Mutating an antibody Fv against a DUF167-domain protein

The target was the DUF167-domain-containing protein from Exidia glandulosa HHB12029.

Target sequence: MMRSRVAQAARKASAPSATATKLFVHVHPGSSRSALVLDSVVGDGDAGQLNVSARVTARAHDGEANDALRRLVAESLGVSRSRVSILRGEKSRDKIVAVDGMSHDDVVTVLSDT

Starting Fv, numbered sequentially along each chain: VH: EVKLEESGGGLVQPGRSMKLSCVASGFTLSKYIMNWVRQSPEKGLEWIAQITAKDDGYETYYSDSVKGRFTISRDDSKSSVYLQMKNLRSEDMGIYYCTWFNYVGSNWGQGTSVTVSS VL: DVVMTQTPLSLPVSLGDQASISCRSSQSLLLSIGFNSLHWYLQKPGQSPKLLIHRASHRASGVPDRFSGSGSGTDFTLKISRVEAEDLGVYFCSQYNMQTSTFGGGTKLELK

Predicted starting complex, target first:
């Protein structure tokens, strides 16, 4: 018996990604409001580098800006902060942030909506 | 393959207790906010309980219909989520799903059936 | 608490028909981050719900383009341009805001 294409597609689409998606983030600490904006996608479509601007209200000290960035990214994508990690640039305004279990296309889709 | 598998359902008398389990494979459960959702003919799909992940503080939340009777918990070392149900009522009857959501996706197990009958 | 109201509860169709299902929420689903947190699911008998549409209008991967979602704020619509046999089942709308998920009552798409 042949299964429904819609049911098969829907089941496939509801599963989490096995890979992490990287965001190349420039952080603006001490901003008046929090905002996460996809600036550009550079390179091949589904593998392009995601350049993101992040405004956080936390000041640029120690872990405060990093905690605020992780929270902002998690809330923007609707995921736990546990799925967001800073891979590189913990003491820099230019960071590489990983989002576990969310595909490149899904991240682009969410961030492109505004 | 990413999978959620519920177990522990069956027949139970009103006023008794039952514990449901959900085992995850193919992804790191400890990083996910997890939920139980039940389905009955009378009420359809109904969110029941949530437990957050480590960096969210392991907070728990419950619907009013089960608050004080049900307890959600997790054991990340076993990739498992649990629902302890006490003082079961006929309105608790249904299929119980272990789930997670985000803005672009969700994942559901196959469900485990709970029948509450005297 | 967000209340989700679907209409109709039952939608009899012939294969090839267009189908339209409405979902209304008691509160705006437009999040401060700029999109509506409204999902559409299809549930076939004996199966768990499967995601068709996320954020009101975006098809999940592999979902045919005969499915489309629209709406914003409190009023949302799912349309199927040409119903096929595999589209039959129960459709649910839902909202998600990281803290809770609430569901519409469902719409059964069935043959006349």

Every structure and binding outcome here came from computation, not experiment.

Step 1 combined heavy Asp55→Asn with light Phe35→Leu, and was predicted to destabilize the complex severely. In the parent, heavy Asp55 of CDR-H2 formed a salt bridge with target Arg70, and light Phe35 of CDR-L1 lay against target Val110 and Asp113. The variant could not be placed reliably on the target. Losing the charge or the aromatic ring could each have been responsible, and the starting design remained the parent.

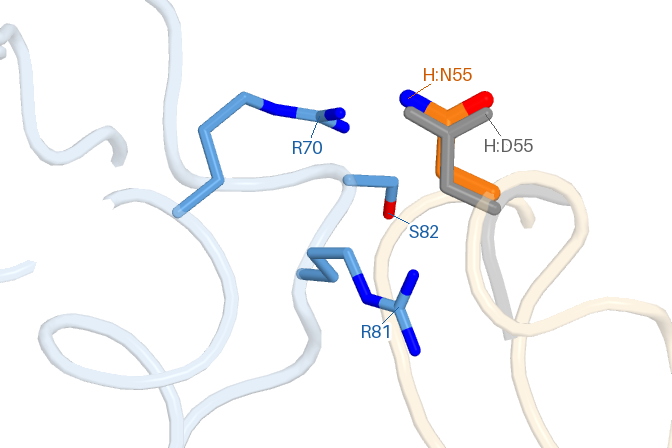
Heavy Asp55→Asn beside target Arg70, Arg81 and Ser82, with the old side chain in gray, the new one in orange and target residues in blue. These views use one predicted model apiece and draw its polar contacts as dashes; the text goes by what most predictions agree on, which may be fewer bonds.

In step 2, the heavy Val104→Asn mutation left predicted affinity about the same. This CDR-H3 valine rested on target Asp106 and Val110. Asparagine kept both contacts and hydrogen-bonded to the aspartate, while heavy Tyr103 gained a backbone hydrogen bond with target Leu77 and a contact with target Val110. The new bonds may only have repaid the cost of stripping water from an amide. The mutation was not kept.

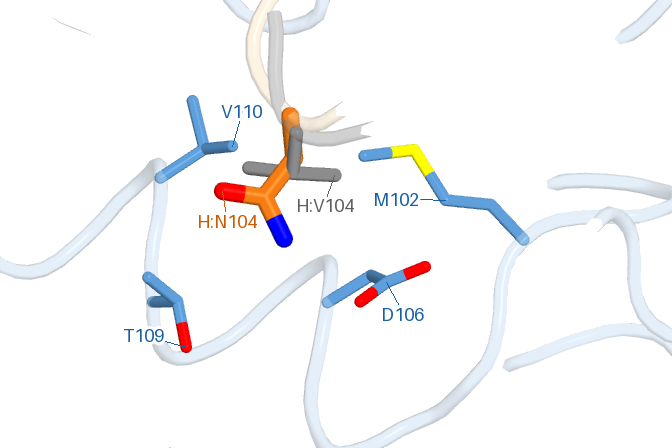
Heavy Val104→Asn with target Met102, Asp106, Thr109 and Val110.

The step 3 variant, heavy Tyr103→Phe, was predicted to bind better than the parent. Either ring at this CDR-H3 position lay along target Ser76, Leu77 and Gly78, at the end of a helix. Elsewhere, heavy Val2 and Phe27 left target Pro16, and heavy Asp56 lost its salt bridge with target Arg81, so the contacts did not explain the gain. Possibly the tyrosine hydroxyl had been partly buried without a partner. This variant became the parent.

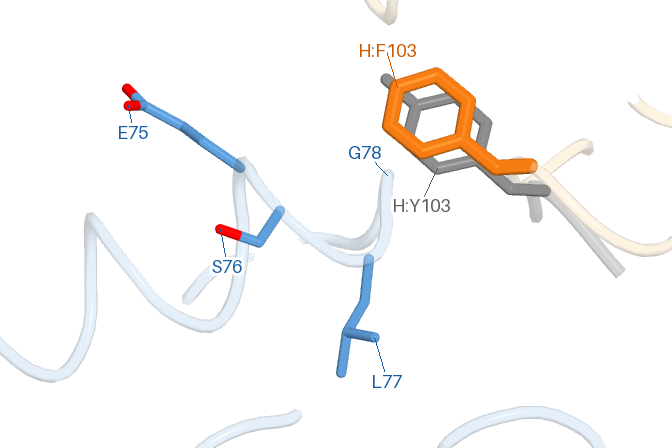
Heavy Tyr103→Phe with target Glu75, Ser76, Leu77 and Gly78.

Step 4 tried heavy Tyr32→Leu, and modelled binding dropped sharply. The CDR-H1 tyrosine had leaned on target Arg83, and with leucine no trustworthy complex emerged. An aromatic ring offers arginine a flat, electron-rich face, which a branched aliphatic side chain probably could not replace.

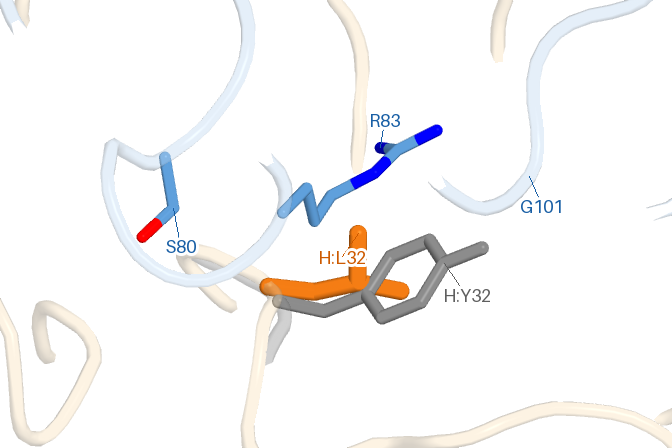
Heavy Tyr32→Leu, laid onto the parent's pose, with target Ser80, Arg83 and Gly101.

The computed outcome of step 5, heavy Ile33→Met, was a much less stable complex. Isoleucine at this CDR-H1 position sat against target Ser80, whereas the variant's placement was too uncertain to read contacts from. Methionine is also hydrophobic but longer and more flexible, which suggested that shape mattered here.

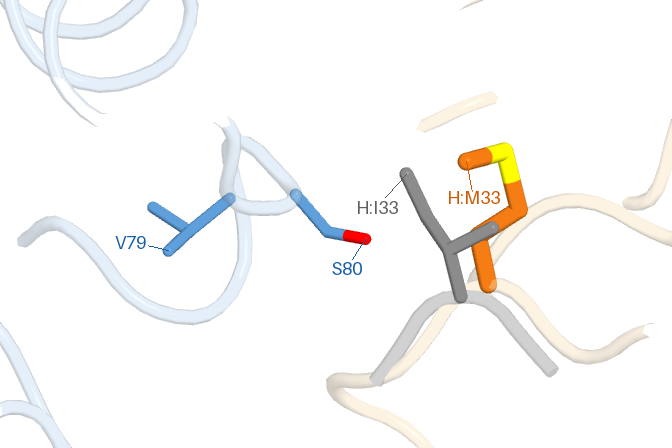
Heavy Ile33→Met with target Val79 and Ser80.

In step 6, heavy Asp55→Trp and heavy Asn102→Tyr together badly compromised predicted affinity. Besides pairing with target Arg70, heavy Asp55 had fitted against target Arg81 and Ser82, and heavy Asn102 of CDR-H3 had touched target Val79. No dependable binding mode was found for the variant. Crowding by either large ring was plausible, as was the loss of the salt bridge.

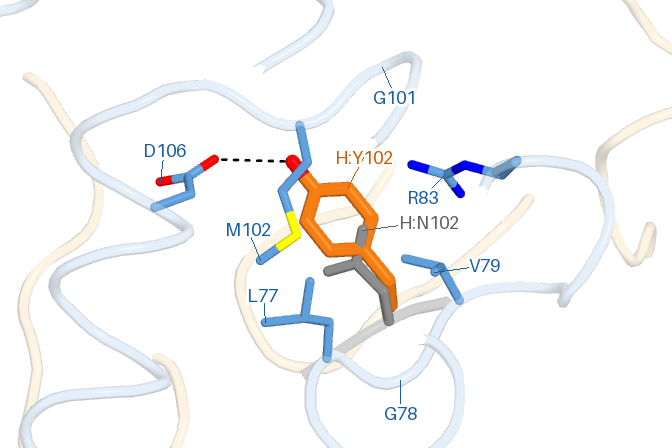
Heavy Asn102→Tyr with target residues including Gly78, Val79, Arg83 and Met102.

The step 7 variant carried heavy Phe103→Tyr and light Phe35→Tyr, and its modelled binding was far worse than the parent's. Heavy Tyr103 still lay along target Ser76 to Gly78, and the contacts shed by heavy Val2, Phe27 and Asp56 in step 3 returned. Light Tyr35 kept target Val110, traded Asp113 for Thr114 and hydrogen-bonded to the target Ser76 backbone, while light Met98 lost touch with target Glu75. Undoing step 3 probably explained part of the loss, and the new hydrogen bond did not rescue it.

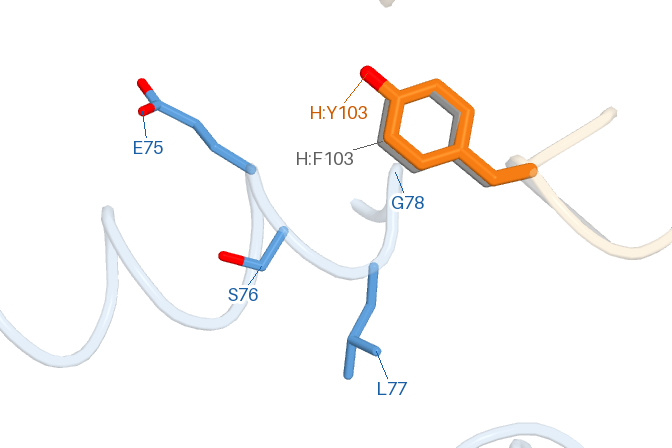
Heavy Phe103→Tyr with target Glu75, Ser76, Leu77 and Gly78.

Step 8 tried heavy Ala53→Thr with heavy Phe101→His, and predicted binding fell steeply. Heavy Ala53 of CDR-H2 had only grazed target Ser80 and Ser82, and heavy Phe101 of CDR-H3 had just reached target Gly78. Even so, the variant had no well-defined position on the target. One or both residues may have supported the shape of the binding loops.

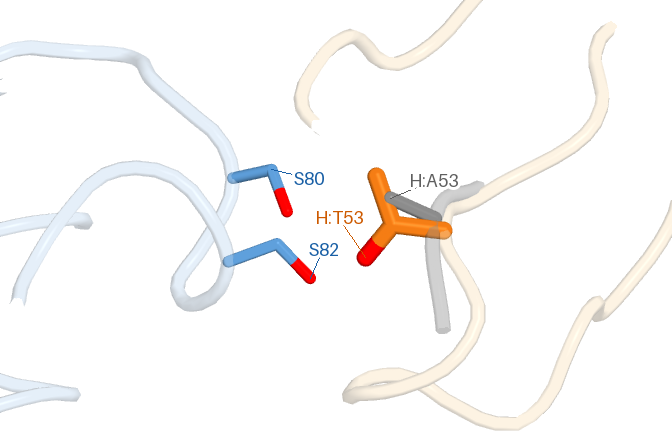
Heavy Ala53→Thr, laid onto the parent's pose, with target Ser80 and Ser82.

Step 9, heavy Ser30→Thr plus heavy Phe101→Leu, strongly destabilized the modelled complex. Heavy Ser30 of CDR-H1 had brushed target Ser82, but threonine made no lasting contact, and heavy Leu101 stayed only marginally in touch with target Gly78. The Fv shifted, bringing heavy Val2 onto target Ala15 and heavy Tyr32 and Trp100 onto target Pro16. Light Tyr96 lost its hydrogen bond to the target Gly78 backbone, which may have been worth more than the new contacts.

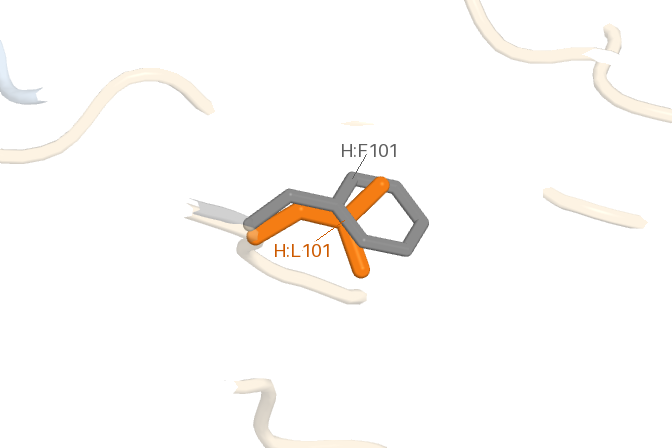
Heavy Phe101→Leu, with no target residue near enough to draw.

In step 10, heavy Phe103→Tyr and light Ile33→Arg lowered predicted affinity. Light Ile33 of CDR-L1 had rested on target Ser76, and arginine kept that contact while hydrogen-bonding to the backbone of target Leu36. The Fv moved, however: heavy Tyr103 lost target Ser76, light Arg55 came off target Val110, and light His58 lost its hydrogen bond to target Asp113. Since tyrosine was already the poorer choice at heavy 103, the arginine's share was unclear.

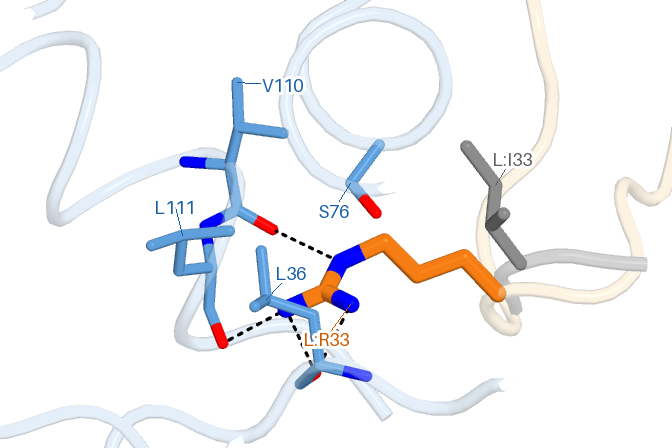
Light Ile33→Arg with target Leu36, Ser76, Val110 and Leu111.

The step 11 variant, heavy Ile33→Thr with light Met98→Gln, was computed to bind worse than the parent. Heavy Ile33 had contacted target Ser80, and light Met98 of CDR-L3 had covered target Glu75, Gly78 and Val79. The variant bound in a different orientation, with the heavy Thr33 backbone hydrogen-bonded to target Ser82. Light Gln98 bonded to the target Ser17 backbone and touched target Ala18 and Asp100. Making both hydrophobic side chains polar may have undermined the original fit.

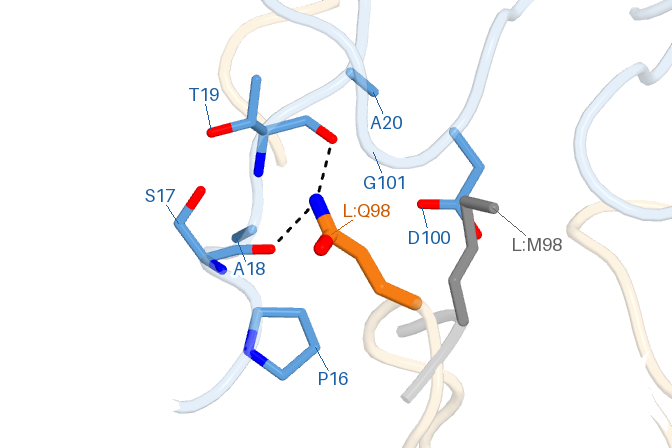
Light Met98→Gln with target residues including Ser17, Ala18 and Asp100.

Step 12 tried heavy Tyr32→Lys with heavy Asn102→Tyr, and modelled binding dropped by a wide margin. The original residues had met target Arg83 and Val79, respectively, and the variant yielded no credible arrangement. Lysine could have repelled the arginine, and tyrosine could have been too bulky at heavy 102, though neither this step nor step 6 isolated it.

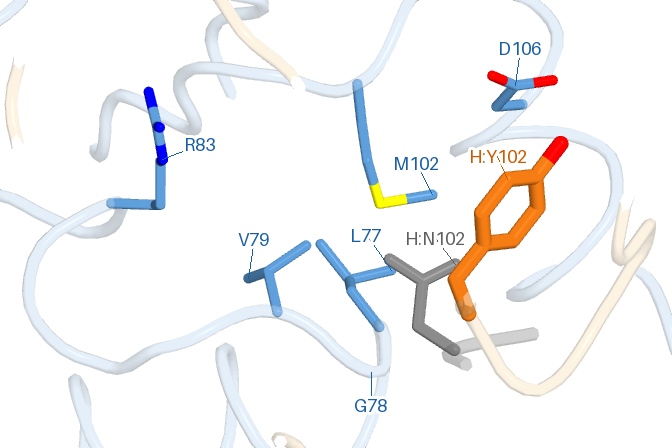
Heavy Asn102→Tyr with target Leu77, Gly78, Val79, Arg83, Met102 and Asp106.

The predicted outcome of step 13, heavy Val104→Ile, was a less stable complex. Isoleucine kept valine's contacts with target Asp106 and Val110 and also reached target Met102, while heavy Val2 regained target Pro16. Extra contact therefore did not help. As the more compact asparagine had been tolerated in the earlier parent, size may have mattered more here than hydrophobicity.

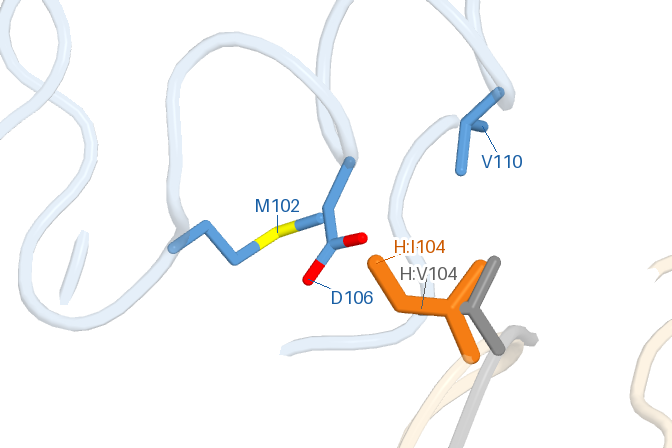
Heavy Val104→Ile with target Met102, Asp106 and Val110.

In step 14, heavy Gly105→Ser and light Gln99→Arg boosted predicted affinity. Neither position, in CDR-H3 and CDR-L3 respectively, touched the target consistently before or after, so the contacts offered no explanation. Serine might have stiffened its loop, or arginine might have altered long-range electrostatics, but neither could be credited alone. Both were carried forward in the new parent.

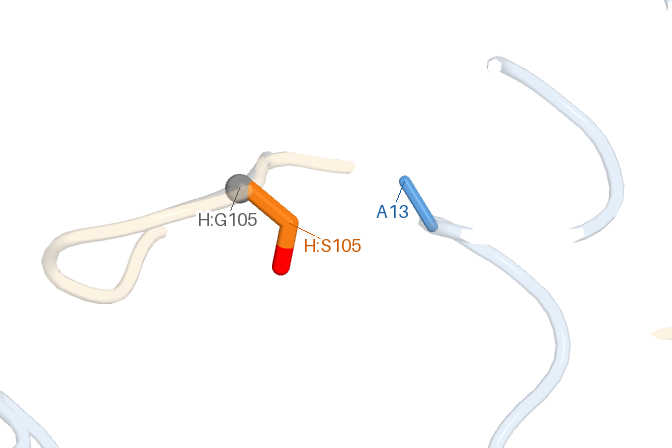
Heavy Gly105→Ser with target Ala13.

The step 15 variant, light Thr100→Ser, was about equivalent to the parent in computed binding. Neither side chain at this CDR-L3 position engaged the target steadily, so the methyl group appeared dispensable. The parent was retained.

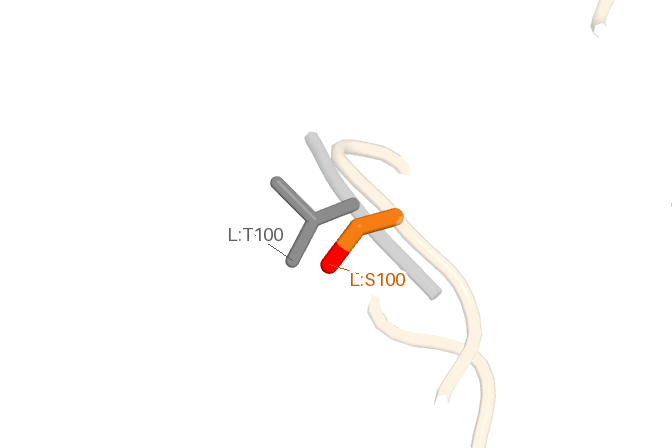
Light Thr100→Ser, with no target residue near enough to draw.

Step 16 tried heavy Tyr58→Asn with light Met98→Phe, and predicted binding fell far below the parent's. Heavy Tyr58 of CDR-H2 had no persistent target contact, while light Met98 lay across target Glu75, Gly78 and Val79. The variant's binding mode was left unresolved. A rigid ring may not have fitted where methionine could bend, or the tyrosine may have been bracing its loop.

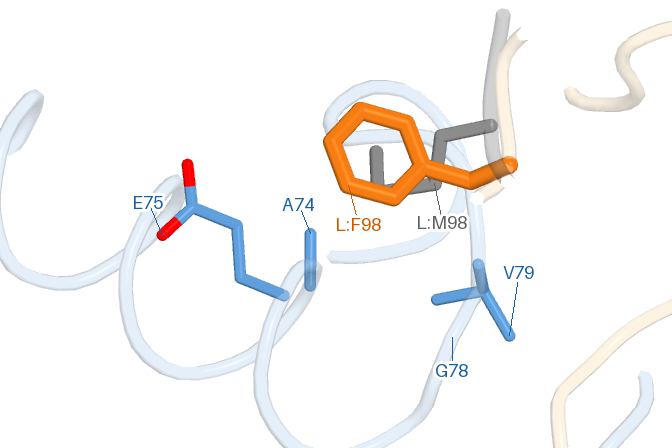
Light Met98→Phe with target Ala74, Glu75, Gly78 and Val79.

The best design overall came from step 14 and carried heavy Tyr103→Phe, heavy Gly105→Ser and light Gln99→Arg. It was predicted to bind far better than the starting Fv, with a confidently modelled interface.

Final Fv: VH: EVKLEESGGGLVQPGRSMKLSCVASGFTLSKYIMNWVRQSPEKGLEWIAQITAKDDGYETYYSDSVKGRFTISRDDSKSSVYLQMKNLRSEDMGIYYCTWFNFVSSNWGQGTSVTVSS VL: DVVMTQTPLSLPVSLGDQASISCRSSQSLLLSIGFNSLHWYLQKPGQSPKLLIHRASHRASGVPDRFSGSGSGTDFTLKISRVEAEDLGVYFCSQYNMRTSTFGGGTKLELK

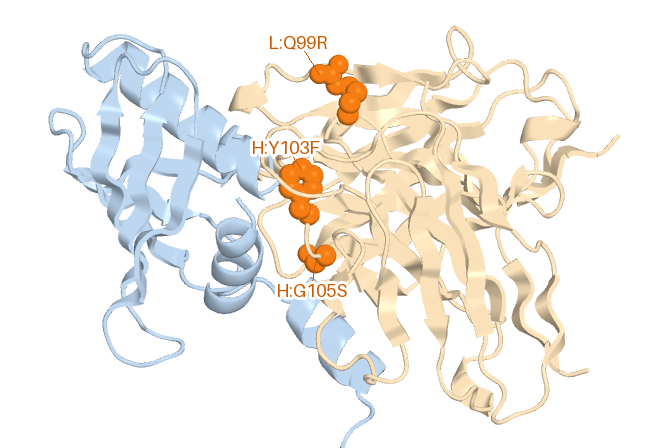
The whole final complex, with the target in pale blue, the Fv in pale orange and side chains that differ from the start as orange spheres.

The predictions favored a close fit along target Glu75 to Arg83. That meant phenylalanine over tyrosine at heavy 103, with flexible light Met98 and compact heavy Asn102 nearby and light Tyr96 bonded to the target Gly78 backbone. Single mutations also supported a branched isoleucine at heavy 33 against target Ser80 and an aromatic tyrosine at heavy 32 against target Arg83. The best design kept two acidic side chains here, heavy Asp55 for target Arg70 and heavy Asp56 for target Ser80 and the Arg81 backbone.

On the target's last helix, the favored arrangement put a small side chain at heavy 104, light Phe35 against target Val110, and light Arg55 and His58 as polar partners for target Asp113. Only heavy 32, 33, 103 and 104 among these contact positions were mutated alone, so the other preferences were less certain. The predictions also favored keeping heavy Ser105 and light Arg99 as a pair. They went against variants that added bulk at close contacts, removed the heavy Asp55 charge or replaced heavy Phe101, and a new hydrogen bond was no guarantee of improvement.